# Nanobody contacts on a bacterial response regulatory domain

A leucine on one of the target's helices sat at the centre of the site, surrounded by nanobody side chains from CDR2, CDR3 and the framework. The target was a bacterial response regulatory domain-containing protein. Every structure and outcome here reflects a prediction model's view of the interface, and none was measured in a lab.

Target sequence: MHRILIVSEEEFLCDVIRLSLAGMRADVRCAPGVAAMERLSRRMLFDLVIVVGTSLFFSGRDVVRILRPPGLRKPLVYVVAWQQAEQSVLSLLECGVDQYLTFPVSLQRLRMKVANDLNRQL

Starting nanobody: EVQLVESGGGQVETGGSLRLSCQASGSTSGIKNMAWFRQRPGKEREFVATIFFSPTTITYGSSVKGRFTISRDNAKSTVYLQMNSLKPEDTAVYYCYALRRTLESWGQGTQVTVSS

Modelled complex:
């Protein structure tokens, strides 16, 4: 059973992403903001965290370090956001973001990426 | 506890139409969205269409957009999938899905077969 966290200030966007994951063998949780994200990350290790939007990553916080302590390979970190400048996307990937997806996201494409990435974990 | 029952499946020729129904029962208050998924032979279950209730928002999978229409009755316990211009690749078991709060529910599925 995989553990997946969706970080979104908007419940609707959490529900859209949850729909992508429907029927997978996964425990899916939603954090409505950074405080909830941090609390849940301290209590449990997730296999995947999907962050909606980029604002956390450009606020001076080391979001990937908060989610994935040094020396661990989990969680994978996805970002789902509106179109960003190429340099901004490159910065996210350099910080350790594993996938970047642009709205409007194909639910099936997101589902396939998640399934492929989680199947490669041990 | 939401129970979902699909109906309306069957066999139809290419270019034909079918209308699927999904009736929700039990604790239906608090359902946020209902959706249709399908599982084609040898494939993983895939998204077809969804209707979110508040505010009403509808999204389709790319392979069915323009041909399928999801709708909801006034009683808010039943959703429909109108399937037009059917193709052999639409042959699948179609599953109804509902999200109530964080609880996901699935129907047992209804077979749709589109012959050449």
């Amino acid at each position: 059973m995989h553990r997946i966290l969706i970080v979104s200030e908007e419940e609707f966007l959490c529900d859209v992403i949850r729909l992508s994951l429907a029927g997978m063998r996964a425990d899916v949780r939603c954090a409505p903001g950074v405080a909830a994200m941090e609390r849940l990350s301290r209590r449990m290790l997730f296999d995947l965290v999907i962050v909606v939007g980029t604002s956390l990553f450009f606020s001076g916080r080391d979001v990937v370090r908060i989610l994935r302590p040094p020396g661990l390979r989990k969680p994978l970190v996805y970002v789902v956001a509106w179109q960003q400048a190429e340099q901004s996307v490159l910065s996210l990937l350099e910080c350790g973001v594993d996938q970047y997806l642009t709205f409007p996201v194909s639910l099936q494409r997101l589902r396939m990426k998640v399934a492929n990435d989680l199947n490669r974990q041990l | 506890e939401v129970q979902l029952v699909e109906s309306g499946g069957g066999q139809v020729e290419t270019g034909g139409s079918l209308r699927l129904s999904c009736q929700a029962s039990g604790s239906t208050s608090g359902i946020k969205n209902m959706a249709w998924f399908r599982q084609r032979p040898g494939k993983e279950r895939e998204f077809v269409a969804t209707i979110f209730f508040s505010p009403t928002t509808i999204t389709y999978g790319s392979s069915v957009k323009g041909r399928f229409t999801i709708s909801r009755d006034n009683a808010k316990s039943t959703v429909y999938l109108q399937m037009n211009s059917l193709k052999p690749e639409d042959t699948a078991v179609y599953y109804c899905y509902a999200l109530r709060r964080t609880l996901e529910s699935w129907g047992q599925g209804t077979q749709v077969t589109v012959s050449s």

Numbering runs sequentially along each chain rather than by an antibody scheme, and residues belong to the binder unless marked as the target's. Each design was made from, and compared with, the best so far, called the working design.

## The central leucine

Y97R replaced a CDR3 tyrosine that lay against target L19 and A22. The model indicated a much weaker interface. It could not place the binder reliably, perhaps because a charged side chain suited this nonpolar patch poorly.

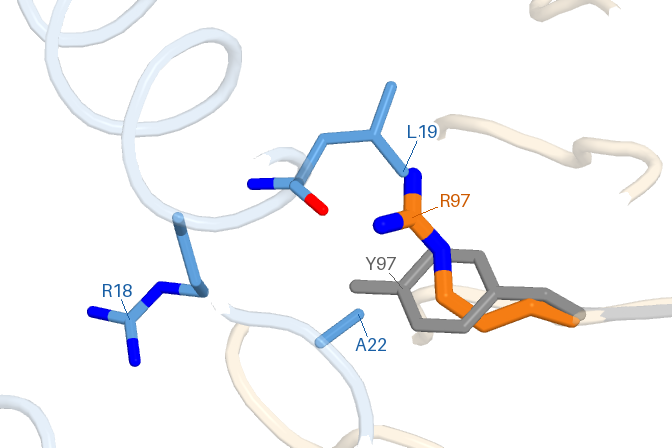
Y97R laid onto the earlier pose near target R18, L19 and A22, with the old side chain gray, the new one orange and target residues blue. Each close-up shows one of several predicted models, with close polar atoms joined by dashes; the text goes by what most predictions agree on, which may be fewer bonds.

F52I+Y97H changed the same tyrosine along with a CDR2 phenylalanine that covered target F12, D15, V16 and L19. Predicted affinity was far lower. No dependable pose emerged, and either change could have cost nonpolar packing around target L19.

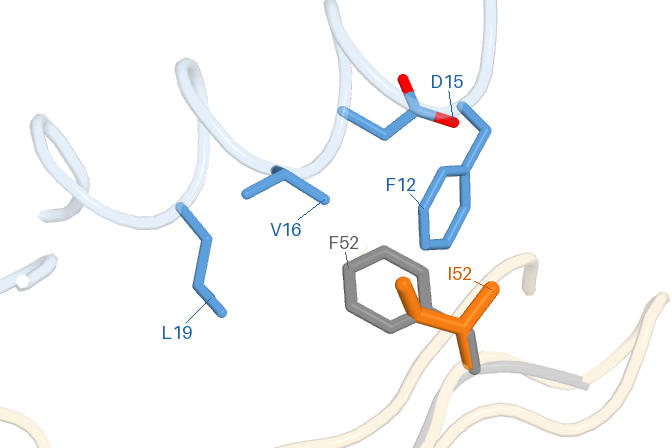
F52I laid onto the earlier pose, with target F12, D15, V16 and L19.

## The loops around the target helix

S54R+T56V altered two CDR2 residues that had no lasting contact with the target. Predicted binding improved, and this became the working design. R54 only grazed target F12 and V56 stayed clear, while P55 gained contact with target F12 and F47 left target L19. The benefit may have come indirectly, through how the loop sat.

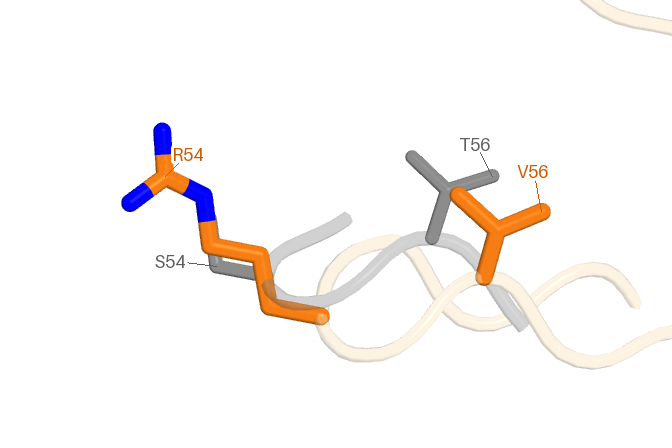
S54R+T56V, with no target residue close enough to be drawn.

In CDR1, K32N+N33I replaced a lysine salt-bridged to target E11 and D15 and an asparagine that brushed target L19. The computed effect on binding was negative. N32 hydrogen-bonded to target D15 and I33 met target D15 and L19, but F52 lost target D15 and T57 lost target F12. The new contacts probably did not repay the missing charge pairing.

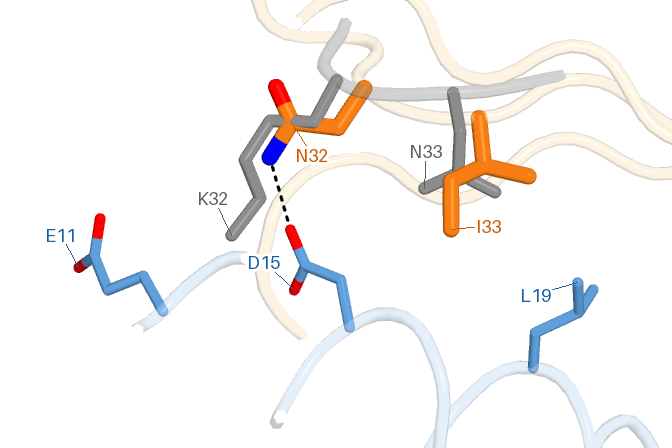
K32N+N33I beside target E11, D15 and L19.

N33L+R100H changed that asparagine again, plus a CDR3 arginine with no stable target contact. The binder was expected to bind about as tightly, and the pair was not kept. L33 skimmed target D15 and L19 and H100 made no steady contact, consistent with minor roles for both.

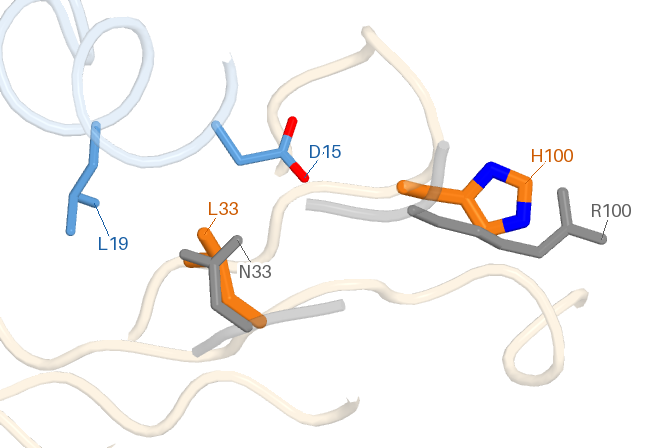
N33L+R100H, with target D15 and L19.

T102I replaced a CDR3 threonine resting against target R18. According to the model, the interface weakened. Isoleucine met the same arginine and F47 regained target L19, so the contacts did not explain the loss.

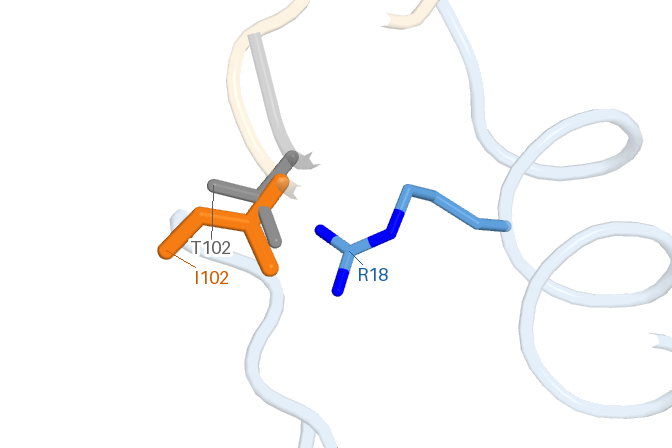
T102I beside target R18.

T57Y changed a CDR2 threonine that touched target F12. Predicted affinity was far higher, and the change joined S54R+T56V in the working design. Y57 had the same partner, and its ring probably offered the target's phenylalanine a broader surface than threonine could.

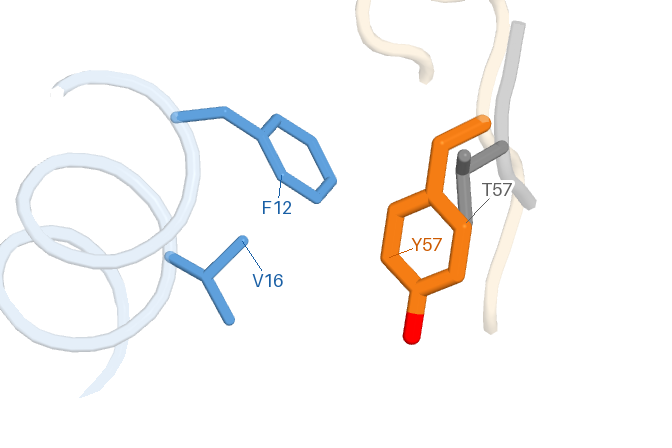
T57Y near target F12 and V16.

## The nonpolar core and its charged rim

A35P+E104D changed a CDR1 alanine in light contact with target L19 and a CDR3 glutamate that grazed target R18 and A22. Modelled binding suffered badly. The binder's placement became uncertain. Proline may have distorted the backbone, though its effect could not be separated from that of the shorter acid.

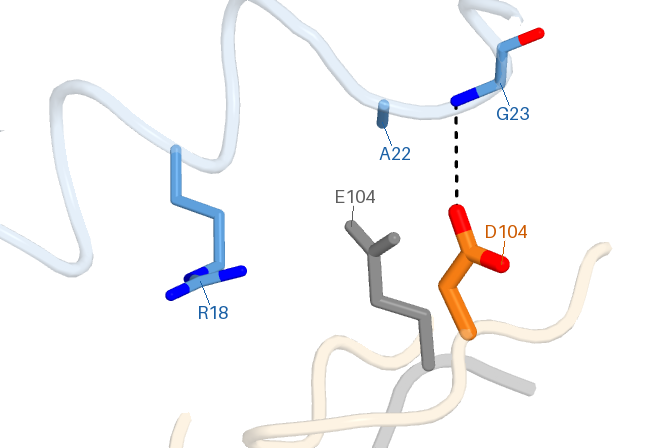
E104D near target R18, A22 and G23.

Y97W enlarged the ring lying against target L19 and A22. Against the working design, the computed outcome was strongly negative. W97 kept both partners and E104 gained a hydrogen bond to the backbone of target G23. These contacts did not account for the drop, although the larger ring may have fitted poorly.

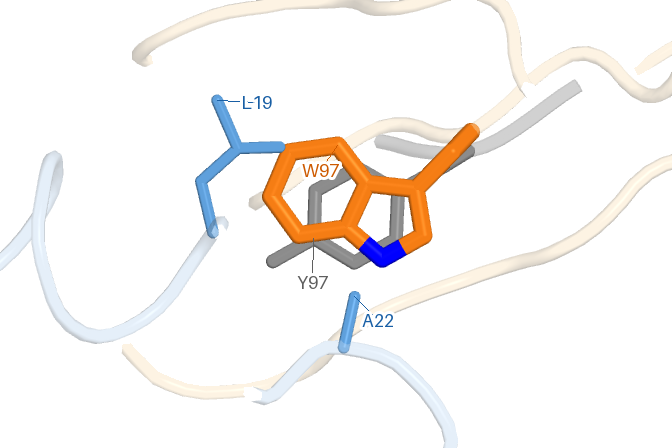
Y97W beside target L19 and A22.

K32N+F52Y removed the lysine paired with target E11 and D15 and added a hydroxyl to the ring spanning target F12, D15, V16 and L19. The binder was expected to bind far less tightly. The model found no reliable arrangement, which could reflect the lost charge, a polar group in a largely nonpolar contact, or both.

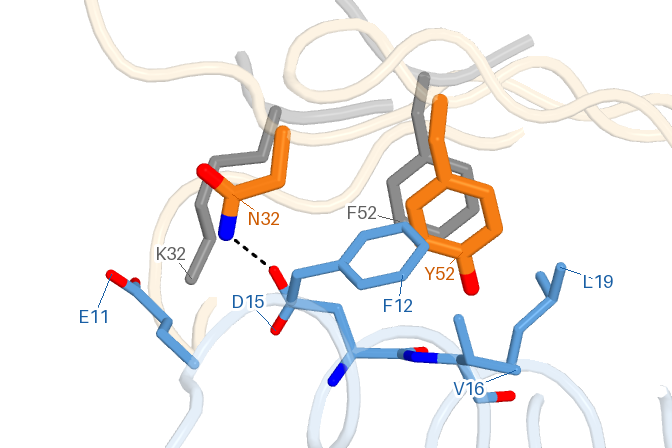
K32N+F52Y, with target E11, F12, D15, V16 and L19.

T59I+L99I changed a CDR2 threonine that just reached target L107 and a CDR3 leucine lying against target D15 and R18. The model judged the interface weaker. I59 met target V16, but I99 only brushed target R18, and packing was lost between K32 and target D15 and between P55 and target F12. Branching nearer the backbone may have cost position 99 its reach.

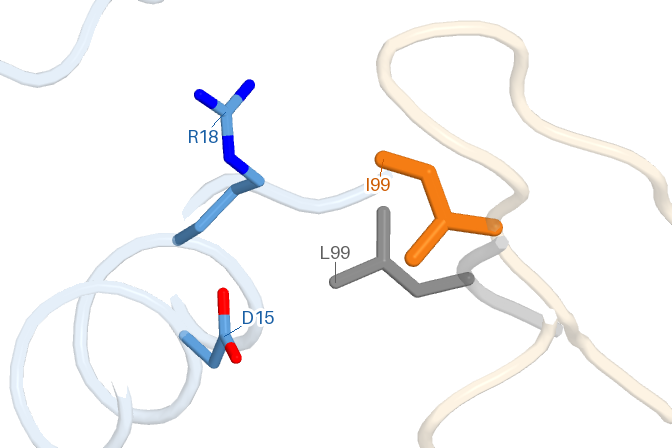
L99I near target D15 and R18.

K32L changed only the lysine that bridged to target E11 and D15. Predicted affinity fell steeply. The binder could not be positioned with confidence, suggesting that the two target acids needed a positive partner, which a nonpolar chain could not supply.

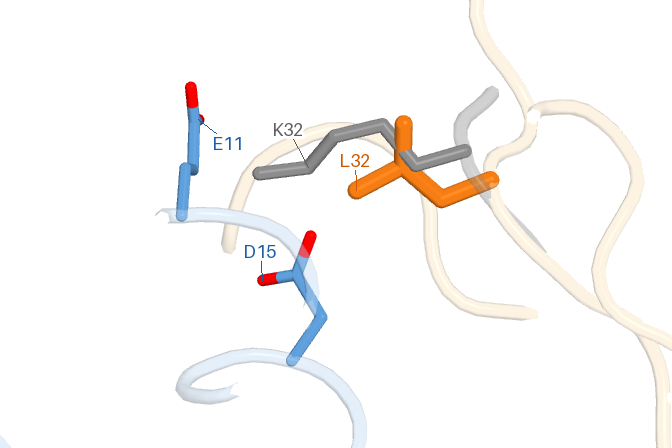
K32L near target E11 and D15.

L99R put a charge where leucine had met target D15 and R18. Predicted binding suffered. R99 kept both contacts and formed a salt bridge with target D15, but it also sat close to the positive target R18. Repulsion and the cost of shedding water may have outweighed the bridge.

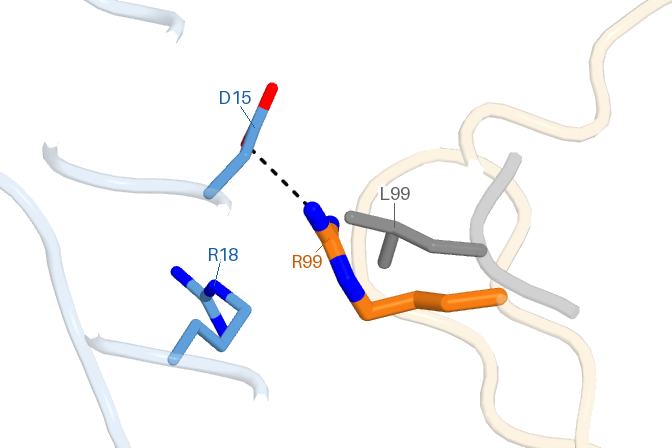
L99R beside target D15 and R18.

## The CDR2 and CDR3 flanks

P55R+L99T replaced the CDR2 proline touching target F12 and the leucine against target D15 and R18. The computed result was unfavourable for binding. R55 still met target F12, whereas T99 only skimmed target R18. Lost packing at position 99 was a plausible cause, as was a looser loop without proline.

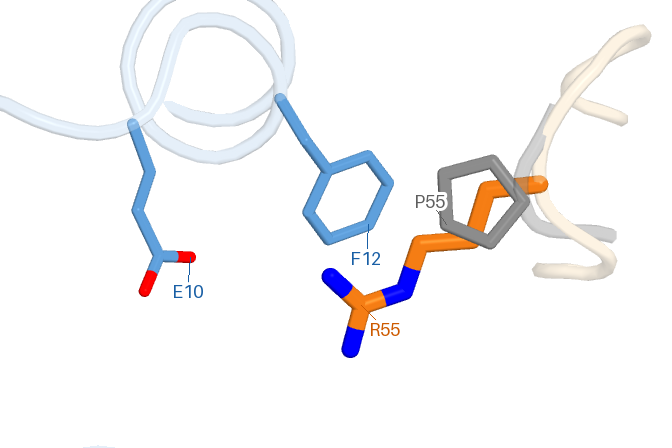
P55R near target E10 and F12.

N33L+Y57I changed the asparagine that grazed target D15 and L19 and the tyrosine against target F12. With this pair, the binder was expected to hold less tightly. Both positions kept their partners, but F52 lost target D15 and L19, and P55 lost target F12. Since N33L had been tolerated in an earlier pair, the missing ring was the likelier cause.

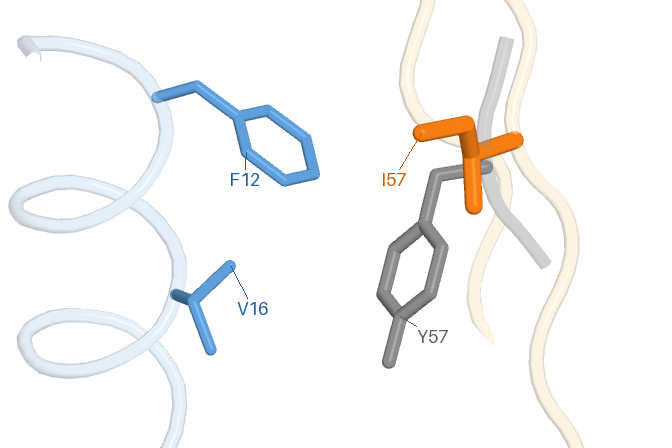
Y57I near target F12 and V16.

Y97V+L99W shrank the tyrosine on target L19 and A22 and enlarged the leucine on target D15 and R18. The model pointed to a weaker interface. V97 had no lasting contact, and W99 took over target L19 and A22 while K32 stopped packing against target D15. Tryptophan may have partly filled the tyrosine's place at the expense of the leucine's.

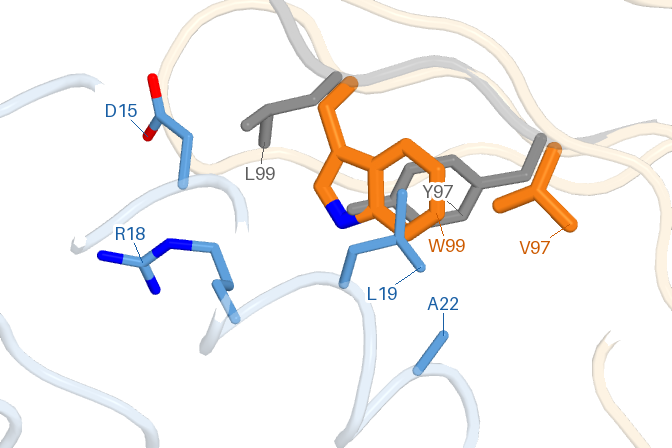
Y97V+L99W, with target D15, R18, L19 and A22.

Y57I+L103R changed the tyrosine on target F12 and a CDR3 leuc-bearing position with no steady target contact. Predicted affinity was lower. I57 still touched target F12 and R103 found no partner, again suggesting that the ring mattered, although Y57I was never tested alone.

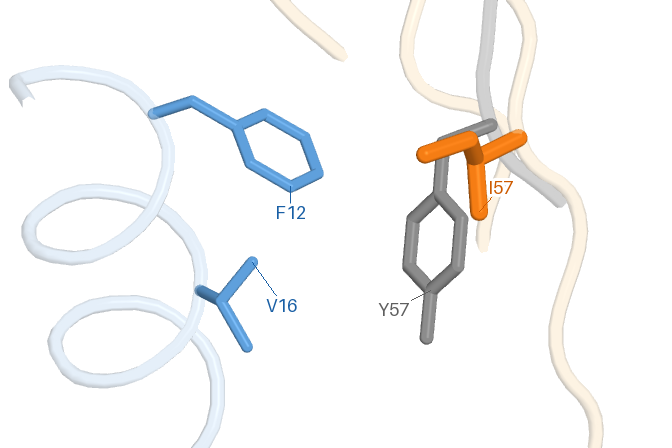
Y57I beside target F12 and V16.

## The whole interface

The best design overall carried S54R+T56V+T57Y. It was predicted to bind far better than the starting nanobody, with moderate confidence in the modelled interface.

Final nanobody: EVQLVESGGGQVETGGSLRLSCQASGSTSGIKNMAWFRQRPGKEREFVATIFFRPVYITYGSSVKGRFTISRDNAKSTVYLQMNSLKPEDTAVYYCYALRRTLESWGQGTQVTVSS

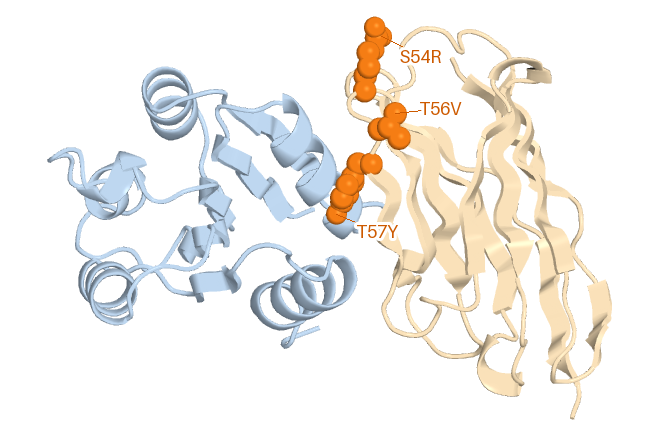
The final complex, with the target pale blue, the binder pale orange and side chains that differ from the start as orange spheres.

The predictions favoured a binder that covered the target helix's nonpolar face and paired a positive charge with its acids. F52 and Y97, flanked by F37 and T50, covered target L19, while K32 bridged to target E11 and D15. Target F12 was best served by a tyrosine ring at position 57, with P55 alongside and R54+V56 retained as a pair. At position 99, uncharged leucine suited the oppositely charged target D15 and R18.

The predictions argued against removing the charge at position 32, placing arginine or tryptophan at 97, putting arginine at 99 beside target R18, or using isoleucine at 102. Replacing F52, introducing proline at 35 and trading Y57 for isoleucine also looked unfavourable, though each was seen only alongside another change.